Designing a helical binder for a callose synthase 7-like protein

A tryptophan set in a helix, with phenylalanine, leucine and histidine nearby, marked the binding site on callose synthase 7-like isoform X1 from Vicia villosa. The sequence used may represent a single domain of the protein. All structures were computer models, and every effect on binding was predicted from them, not measured.

Target sequence: MGSTSEENIMDGEIVPSSLAVLVPILRAANSIELENPRVAFLCRWYAVEKAHTIDPTSSGHGVRQFKTNLLRKVEREEEITQKHTNRTDPRELLNYYQTFYETRIRDGEFTKEPEGMVTNVQIATVLYEVLKTILAHRTIDEKTKKYAADVENKKGQEATKAMM

Starting binder sequence: MSDAEKWEEIFDKLLEVFKKFFAIRASGKGDEDDKKEEKELRKKFQKFLKELKKVLREEEKER

Predicted starting complex, target first:
């Protein structure tokens, strides 16, 4: 059974309660890390930016410690993963998102693991948020938009299935 | 200037450095000019991160 360490602890770091919305983002990064370390890094950087948006003065309890520790992790991970110099980060993330959707969500519908689909939908949601941030003003292709729309539909369906 | 204000100032510099770094990696060609600028930005990031950690440690010691 899980312990109280399940709360807001990610990689041995306490996530401040004021930044609890970051937990799904950091969990997604942890889930992705072994398969695609660069994308996991991009998710953690997104978490840094979101933490700053939520608490720009870093005045919440433990927030300065948390931001400092996350920046240490992000710096180390950027250095380790930068070896993919011939690919841009937007292309890397886009390719990973499309493959993740196709294998874990579309094809994953044939598994009998409902908890796995909930987790995969959460990860895909995070990946699309990061992708939109990195692409900024660039247009997202129709295929990827269609995938994102399906993920949103499945997010609603998973909530409804909890009633059965 | 309080330790919290010092920390915040350094943190803002770190964010600005990293945003420039991301812009190069998102749109750059990966040529020698880009690699040189990336190296300089990484040095700046590491410097500010070291300063950030120092301010946090000094704040903790004053307790």
């Amino acid at each position: 059974m899980g312990s109280t360490s399940e709360e807001n602890i990610m990689d041995g770091e306490i996530v401040p309660s004021s930044l609890a919305v970051l937990v799904p983002i950091l969990r997604a990064a942890n889930s992705i890390e072994l398969e695609n370390p660069r994308v996991a890094f991009l998710c953690r950087w997104y978490a840094v930016e979101k933490a700053h948006t939520i608490d720009p003065t870093s005045s919440g309890h433990g927030v300065r410690q948390f931001k400092t520790n996350l920046l240490r992790k992000v710096e180390r991970e950027e250095e380790i993963t930068q070896k993919h110099t011939n690919r841009t980060d937007p292309r890397e993330l886009l390719n990973y998102y499309q493959t993740f959707y196709e294998t874990r969500i579309r094809d994953g519908e044939f598994t009998k693991e409902p908890e796995g689909m909930v987790t995969n939908v959460q990860i895909a949601t995070v990946l699309y948020e990061v992708l939109k941030t990195i692409l900024a003003h660039r247009t997202i292709d129709e295929k990827t938009k269609k995938y994102a729309a399906d993920v949103e539909n499945k997010k609603g369906q998973e909530a409804t299935k909890a009633m059965m | 200037m309080s330790d919290a204000e010092k920390w915040e100032e350094i943190f803002d510099k770190l964010l600005e450095v990293f945003k420039k770094f991301f812009a190069i990696r998102a749109s750059g060609k990966g040529d020698e000019d880009d690699k040189k600028e990336e190296k300089e930005l990484r040095k700046k990031f590491q410097k500010f991160l070291k300063e950030l950690k120092k301010v946090l440690r000094e704040e903790e010691k004053e307790r």

The 63-residue minibinder met the target with two helices. The first laid aromatic and aliphatic side chains along the target's Phe41, Trp45 and His52, while the second crossed a more charged surface that included Arg64, Arg72, Glu75 and Glu78. All mutations were made in the binder, and each design was built on the running best and compared with it.

Design 1. Introduced into the first helix, leucine in place of Phe22 was predicted to be a neutral change for binding. The phenylalanine had rested against the target's Phe41, Leu42 and Trp45. Leucine lost Leu42 but kept both aromatic partners, which suggested that a smaller hydrophobic side chain could serve here. The starting binder remained the running best.

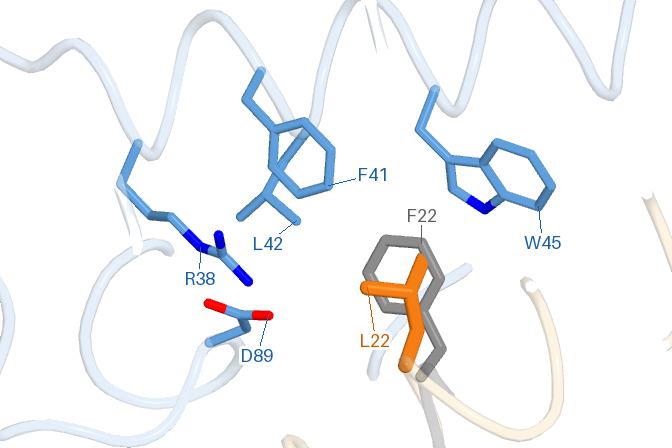
Leucine in place of Phe22 near the target's Phe41, Leu42 and Trp45, with the old side chain in gray, the new one in orange and target residues in blue. The close-ups each come from a single predicted structure, whose polar contacts are dashed; a bond that most other predictions lack is treated as absent in the text.

Design 2. With glutamate in place of Lys19, threonine in place of Phe22 and phenylalanine in place of Leu52, the prediction was for much looser binding. The model could not place this binder reliably, so the new contacts were unknown. Previously, Lys19 had grazed the target's Glu49, Phe22 had covered the patch around Trp45, and Leu52, in the second helix, had met Thr68. Charge repulsion, lost hydrophobic contact and crowding were all possible causes, and the mutations were discarded together.

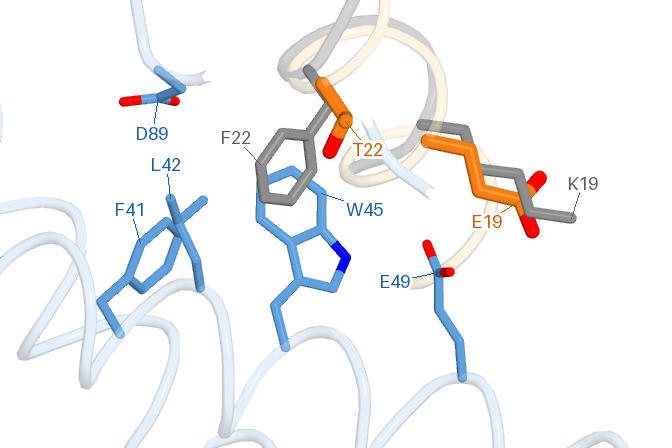
Threonine in place of Phe22 and glutamate in place of Lys19, with the target's Phe41, Leu42, Trp45 and Glu49.

Design 3. The computed effect on affinity of lysine in place of Gln46 was beneficial. The glutamine, in the second helix, had hydrogen-bonded to the target's Glu75, whereas lysine formed a salt bridge with Glu79. A positive charge probably suited this acidic stretch better than a neutral amide. The binder's Arg25 also gained a salt bridge to the target's Asp89. This design became the running best.

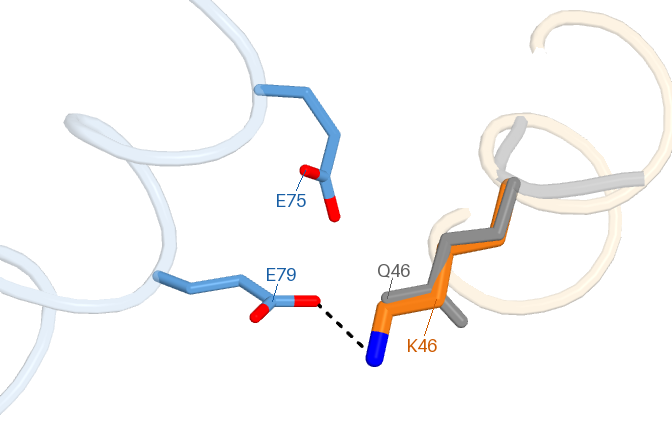
Lysine in place of Gln46, with the target's Glu75 and Glu79.

Design 4. In the variant with aspartate in place of Glu8, the modelled bond with the target was about as strong as in the running best. Glutamate, early in the first helix, had only brushed the target's Pro56 and Thr57, and the shorter aspartate brushed Thr57 and Ser58. Such marginal contact apparently left little to gain or lose. Glu8 was retained.

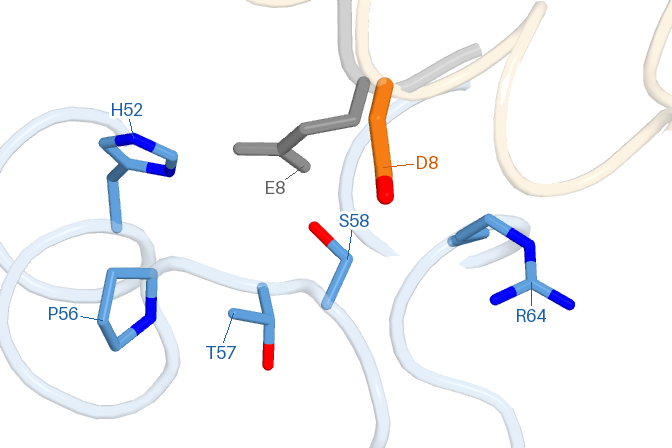
Aspartate in place of Glu8, beside the target's Pro56, Thr57 and Ser58.

Design 5. Once phenylalanine was introduced in place of Ser27, the predicted interaction with the target strengthened. The serine, at the end of the first helix, had no consistent partner. The ring reached the target's Pro90, Ile134 and Arg138, probably extending the interface by covering their nonpolar surfaces; even arginine offers a hydrocarbon stem for such contact. Phe27 joined Lys46 in the running best.

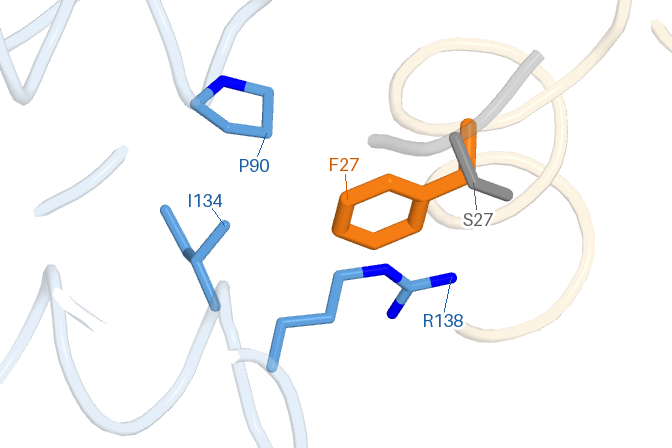
Phenylalanine in place of Ser27, with the target's Pro90, Ile134 and Arg138.

Design 6. Asparagine in place of Lys53 was a neutral change for predicted binding. The lysine, in the second helix, had lain against the target's Arg72, bringing positive charges together. Asparagine removed that pairing but made only faint contact with Thr68 and Arg72. Relief from repulsion may have been offset by lost packing, and the mutation was not kept.

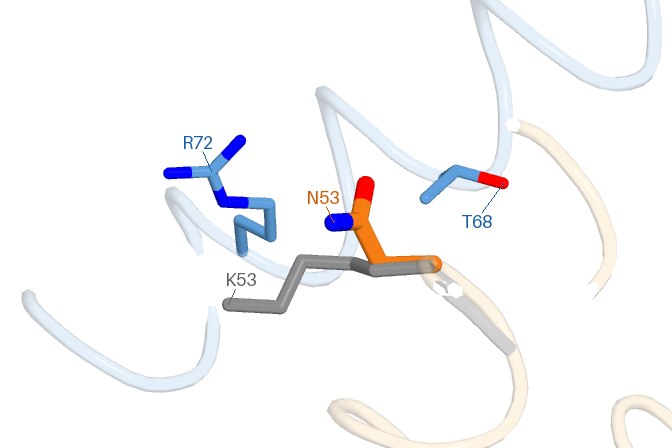
Asparagine in place of Lys53, near the target's Thr68 and Arg72.

Design 7. With phenylalanine in place of Leu15, binding was expected to hold steady. Leucine, midway along the first helix, had contacted the target's Trp45 and His52. The ring kept these and added Val48 and Glu49, although the binder's Phe27 lost contact with the target's Ile134. Touching more residues brought no evident advantage, and Leu15 stayed.

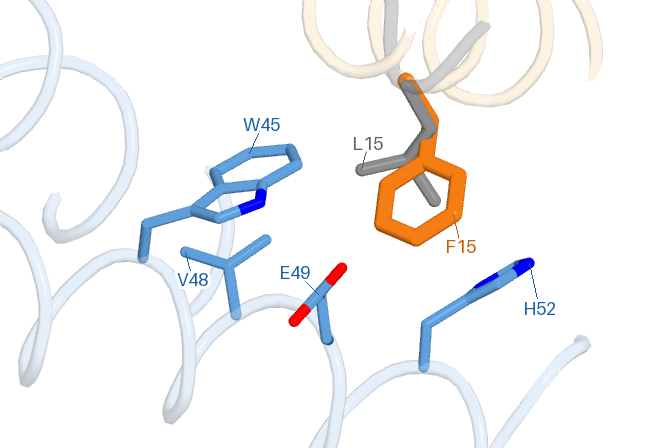
Phenylalanine in place of Leu15, with the target's Trp45, Val48, Glu49 and His52.

Design 8. The predicted effect of isoleucine in place of Ala26, arginine in place of Lys53 and phenylalanine in place of Leu56 was strongly detrimental. Ile26 kept alanine's contact with the target's Pro90, reached Ile134 and made a backbone hydrogen bond to Arg138. Arg53 preserved the like-charge pairing with the target's Arg72, while Phe56 kept Gln65 but exchanged Thr68 for Arg64. Added bulk at both ends of the interface may have disturbed the fit, but the contacts did not identify a culprit. None of the mutations was carried forward.

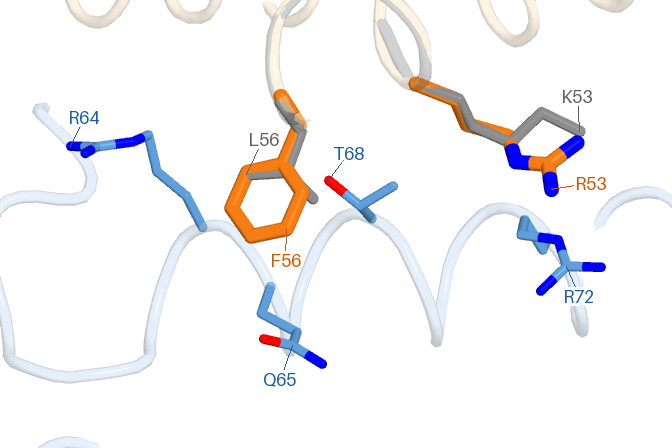
Phenylalanine in place of Leu56 and arginine in place of Lys53, with the target's Arg64, Gln65, Thr68 and Arg72.

Design 9. In the variant with arginine in place of Phe27, the computed bond was weaker than in the running best. Arginine abandoned the ring's contacts with the target's Pro90, Ile134 and Arg138 and merely skimmed Thr88. Taken with the earlier serine, this suggested that the position needed a large nonpolar surface, which length alone did not supply. Phe27 was retained.

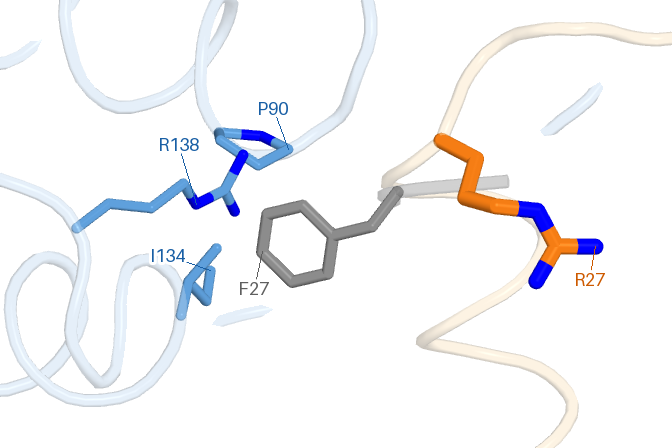
Arginine in place of Phe27, with the target's Pro90, Ile134 and Arg138.

Design 10. Once glutamate was introduced in place of Leu49, the modelled interaction weakened greatly. Leucine, in the middle of the second helix, had nestled against the target's Leu71, Arg72 and Glu75. Glutamate formed a salt bridge with Arg72, but lost Leu71 and brought its negative charge close to Glu75. The new bridge probably could not repay the lost hydrophobic contact and the repulsion. Leu49 stayed.

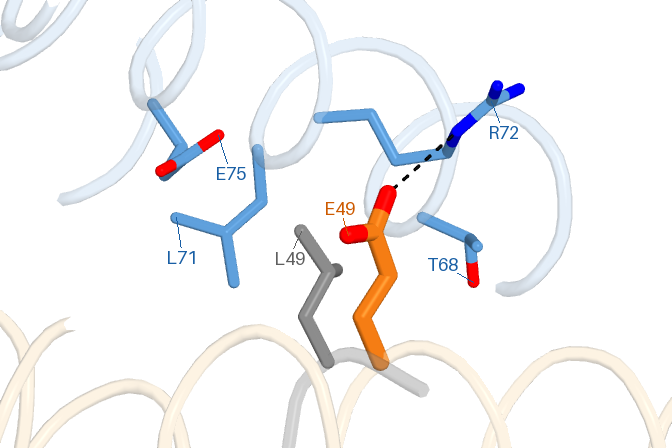
Glutamate in place of Leu49, with the target's Leu71, Arg72 and Glu75.

Design 11. Together, tyrosine in place of Phe11, glutamate in place of Phe18 and tyrosine in place of Lys53 were predicted to be neutral for binding. In the first helix, Tyr11 stayed against the target's Lys67 and Leu71 and added hydrogen bonds to His52 and Lys67. Glu18 kept the target's Trp45, but lost Phe41, Val74 and Glu78 and approached the like-charged Glu49. Tyr53 shed lysine's charge, lay against the target's Thr68 and Arg72, and hydrogen-bonded to Asn69. Gains and losses may have cancelled, and the running best was unchanged.

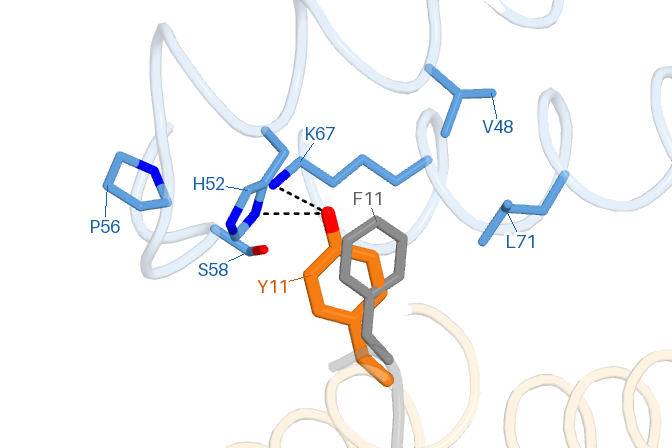
Tyrosine in place of Phe11, with the target's His52, Lys67 and Leu71.

Design 12. With methionine in place of Phe18, leucine in place of Phe22 and glutamate in place of Lys53, the prediction was for tighter binding. Met18 kept the target's Phe41 and Trp45 while releasing Val74 and Glu78. Leu22 settled against the same aromatic pair, whereas Phe22 had by then shifted toward the target's Leu42, Asp89 and Ile134. Glu53 replaced repulsion from the target's Arg72 with a salt bridge. Charge reversal was a plausible contributor, especially as Leu22 alone had been neutral in the starting binder, but neither Glu53 nor Met18 was tested separately. All three mutations entered the running best.

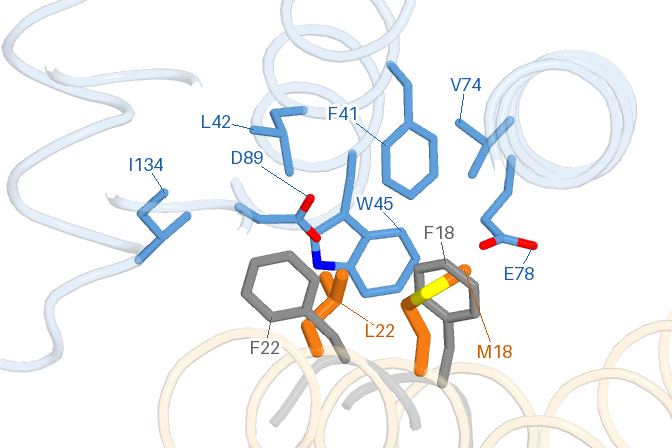
Methionine in place of Phe18 and leucine in place of Phe22, with the target's Phe41, Leu42, Trp45, Val74 and Glu78.

Design 13. No effect on affinity was expected from alanine in place of Glu38. Neither side chain made lasting contact with the target from this position in the second helix, which probably explained why the charge could be removed without penalty. The mutation was not adopted.

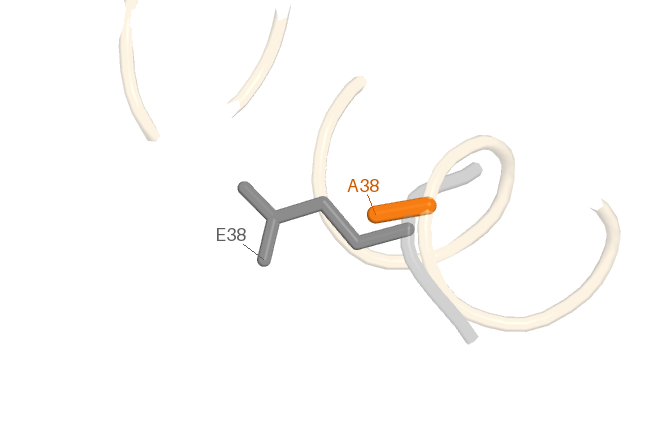
Alanine in place of Glu38, with no target residue near enough to be drawn.

Design 14. In the variant with valine in place of Leu56, the predicted bond was about as strong as in the running best. Leucine, late in the second helix, had touched the target's Arg64, Gln65 and Thr68. The shorter valine lost only Arg64, so a modest aliphatic side chain appeared sufficient. Leu56 was retained.

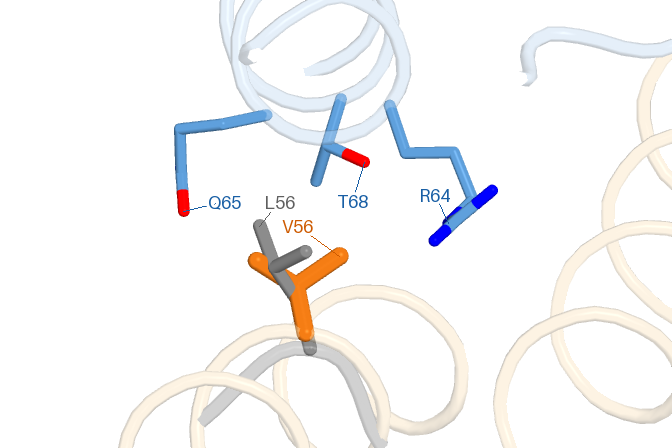
Valine in place of Leu56, with the target's Arg64, Gln65 and Thr68.

Design 15. Once valine was introduced in place of Leu15, the computed interaction persisted essentially unaltered. Valine preserved the contacts with the target's Trp45 and His52. Since phenylalanine had also been tolerated, this position seemed to accept hydrophobic side chains of quite different sizes. Leu15 again stayed.

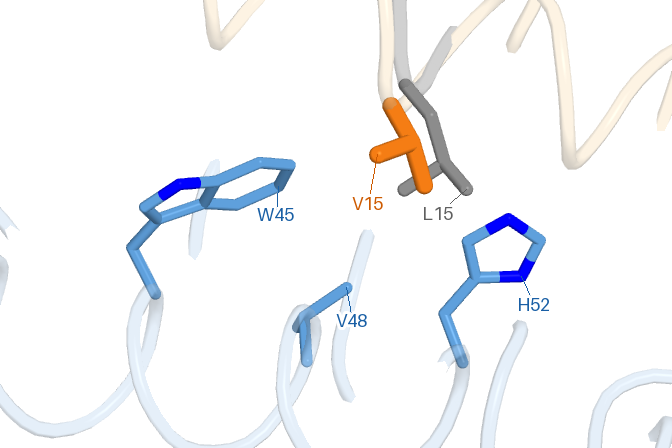
Valine in place of Leu15, with the target's Trp45, Val48 and His52.

Design 16. Arginine in place of Lys19 was a neutral change for modelled binding. The lysine had no regular partner in the running best, whereas arginine formed a salt bridge with the target's Glu49. Meanwhile, the binder's Leu15 lost the target's Trp45, and the binder's Met18 moved from Phe41 toward Val48 and Glu49. The bridge may have come at the expense of neighboring packing, and Lys19 was kept.

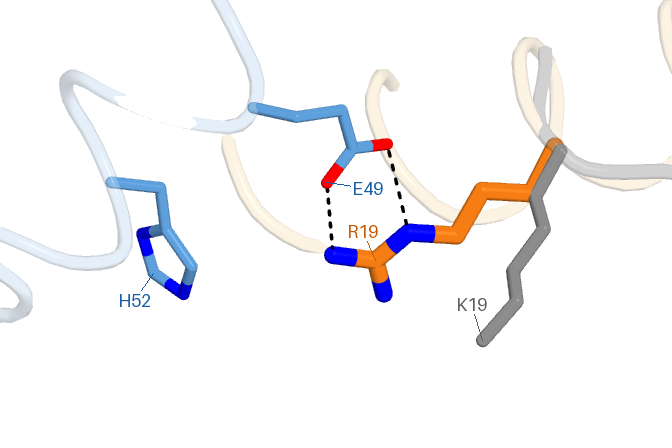
Arginine in place of Lys19, with the target's Glu49 and His52.

Design 17. With tyrosine in place of Trp7, the prediction was for steady binding. Tryptophan, near the start of the first helix, had leaned on the target's Ser58, Arg64 and Lys67 and hydrogen-bonded to Thr68. Tyrosine lost Lys67 but kept the rest and added a hydrogen bond to the backbone of Arg64. Either ring apparently offered a suitable mix of flat surface and hydrogen bonding, and Trp7 remained.

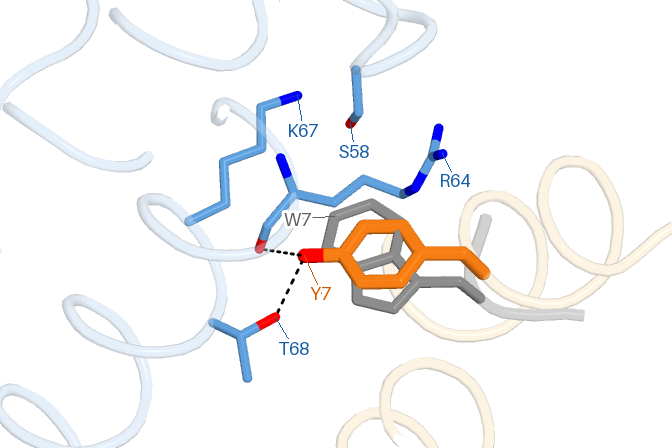
Tyrosine in place of Trp7, with the target's Ser58, Arg64, Lys67 and Thr68.

The best binder overall was design 12, which carried Met18, Leu22, Phe27, Lys46 and Glu53. Its interface was modelled with confidence, and it was predicted to bind far better than the starting binder.

Final binder sequence: MSDAEKWEEIFDKLLEVMKKFLAIRAFGKGDEDDKKEEKELRKKFKKFLKELEKVLREEEKER

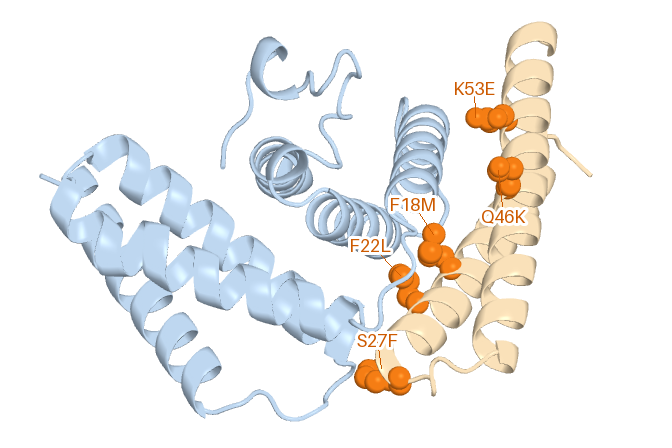
The whole final complex, with the target in pale blue, the binder in pale orange and the side chains that differ from the start as orange spheres.

For this target, the predictions favored a largely hydrophobic face on the binder's first helix. Positions 18 and 22 covered the target's Phe41 and Trp45, with methionine and leucine in the best design, while position 15 accepted valine, leucine or phenylalanine beside Trp45 and His52. Aromatic rings at 7 and 11 lay along the target's surface from His52 to Leu71. A nonpolar ring was favored at 27, which ended up against the target's Leu135 and Arg138.

On the second helix, the predictions favored leucine at 49, against the target's Leu71, flanked by complementary charges: lysine at 46 for Glu75 and Glu79 and, less certainly, glutamate at 53 for Arg72. Aliphatic residues at 52 and 56 covered the target's Thr68, and the binder's Arg25, Arg42 and Glu59 paired with the target's Asp89, Glu78 and Arg64, respectively. The clearest things to avoid were glutamate at 49 and arginine at 27, both of which traded nonpolar contact for charge. Threonine at 22 and larger side chains at 26, 52 and 56 called for caution, although they appeared only in combinations with much weaker predicted binding.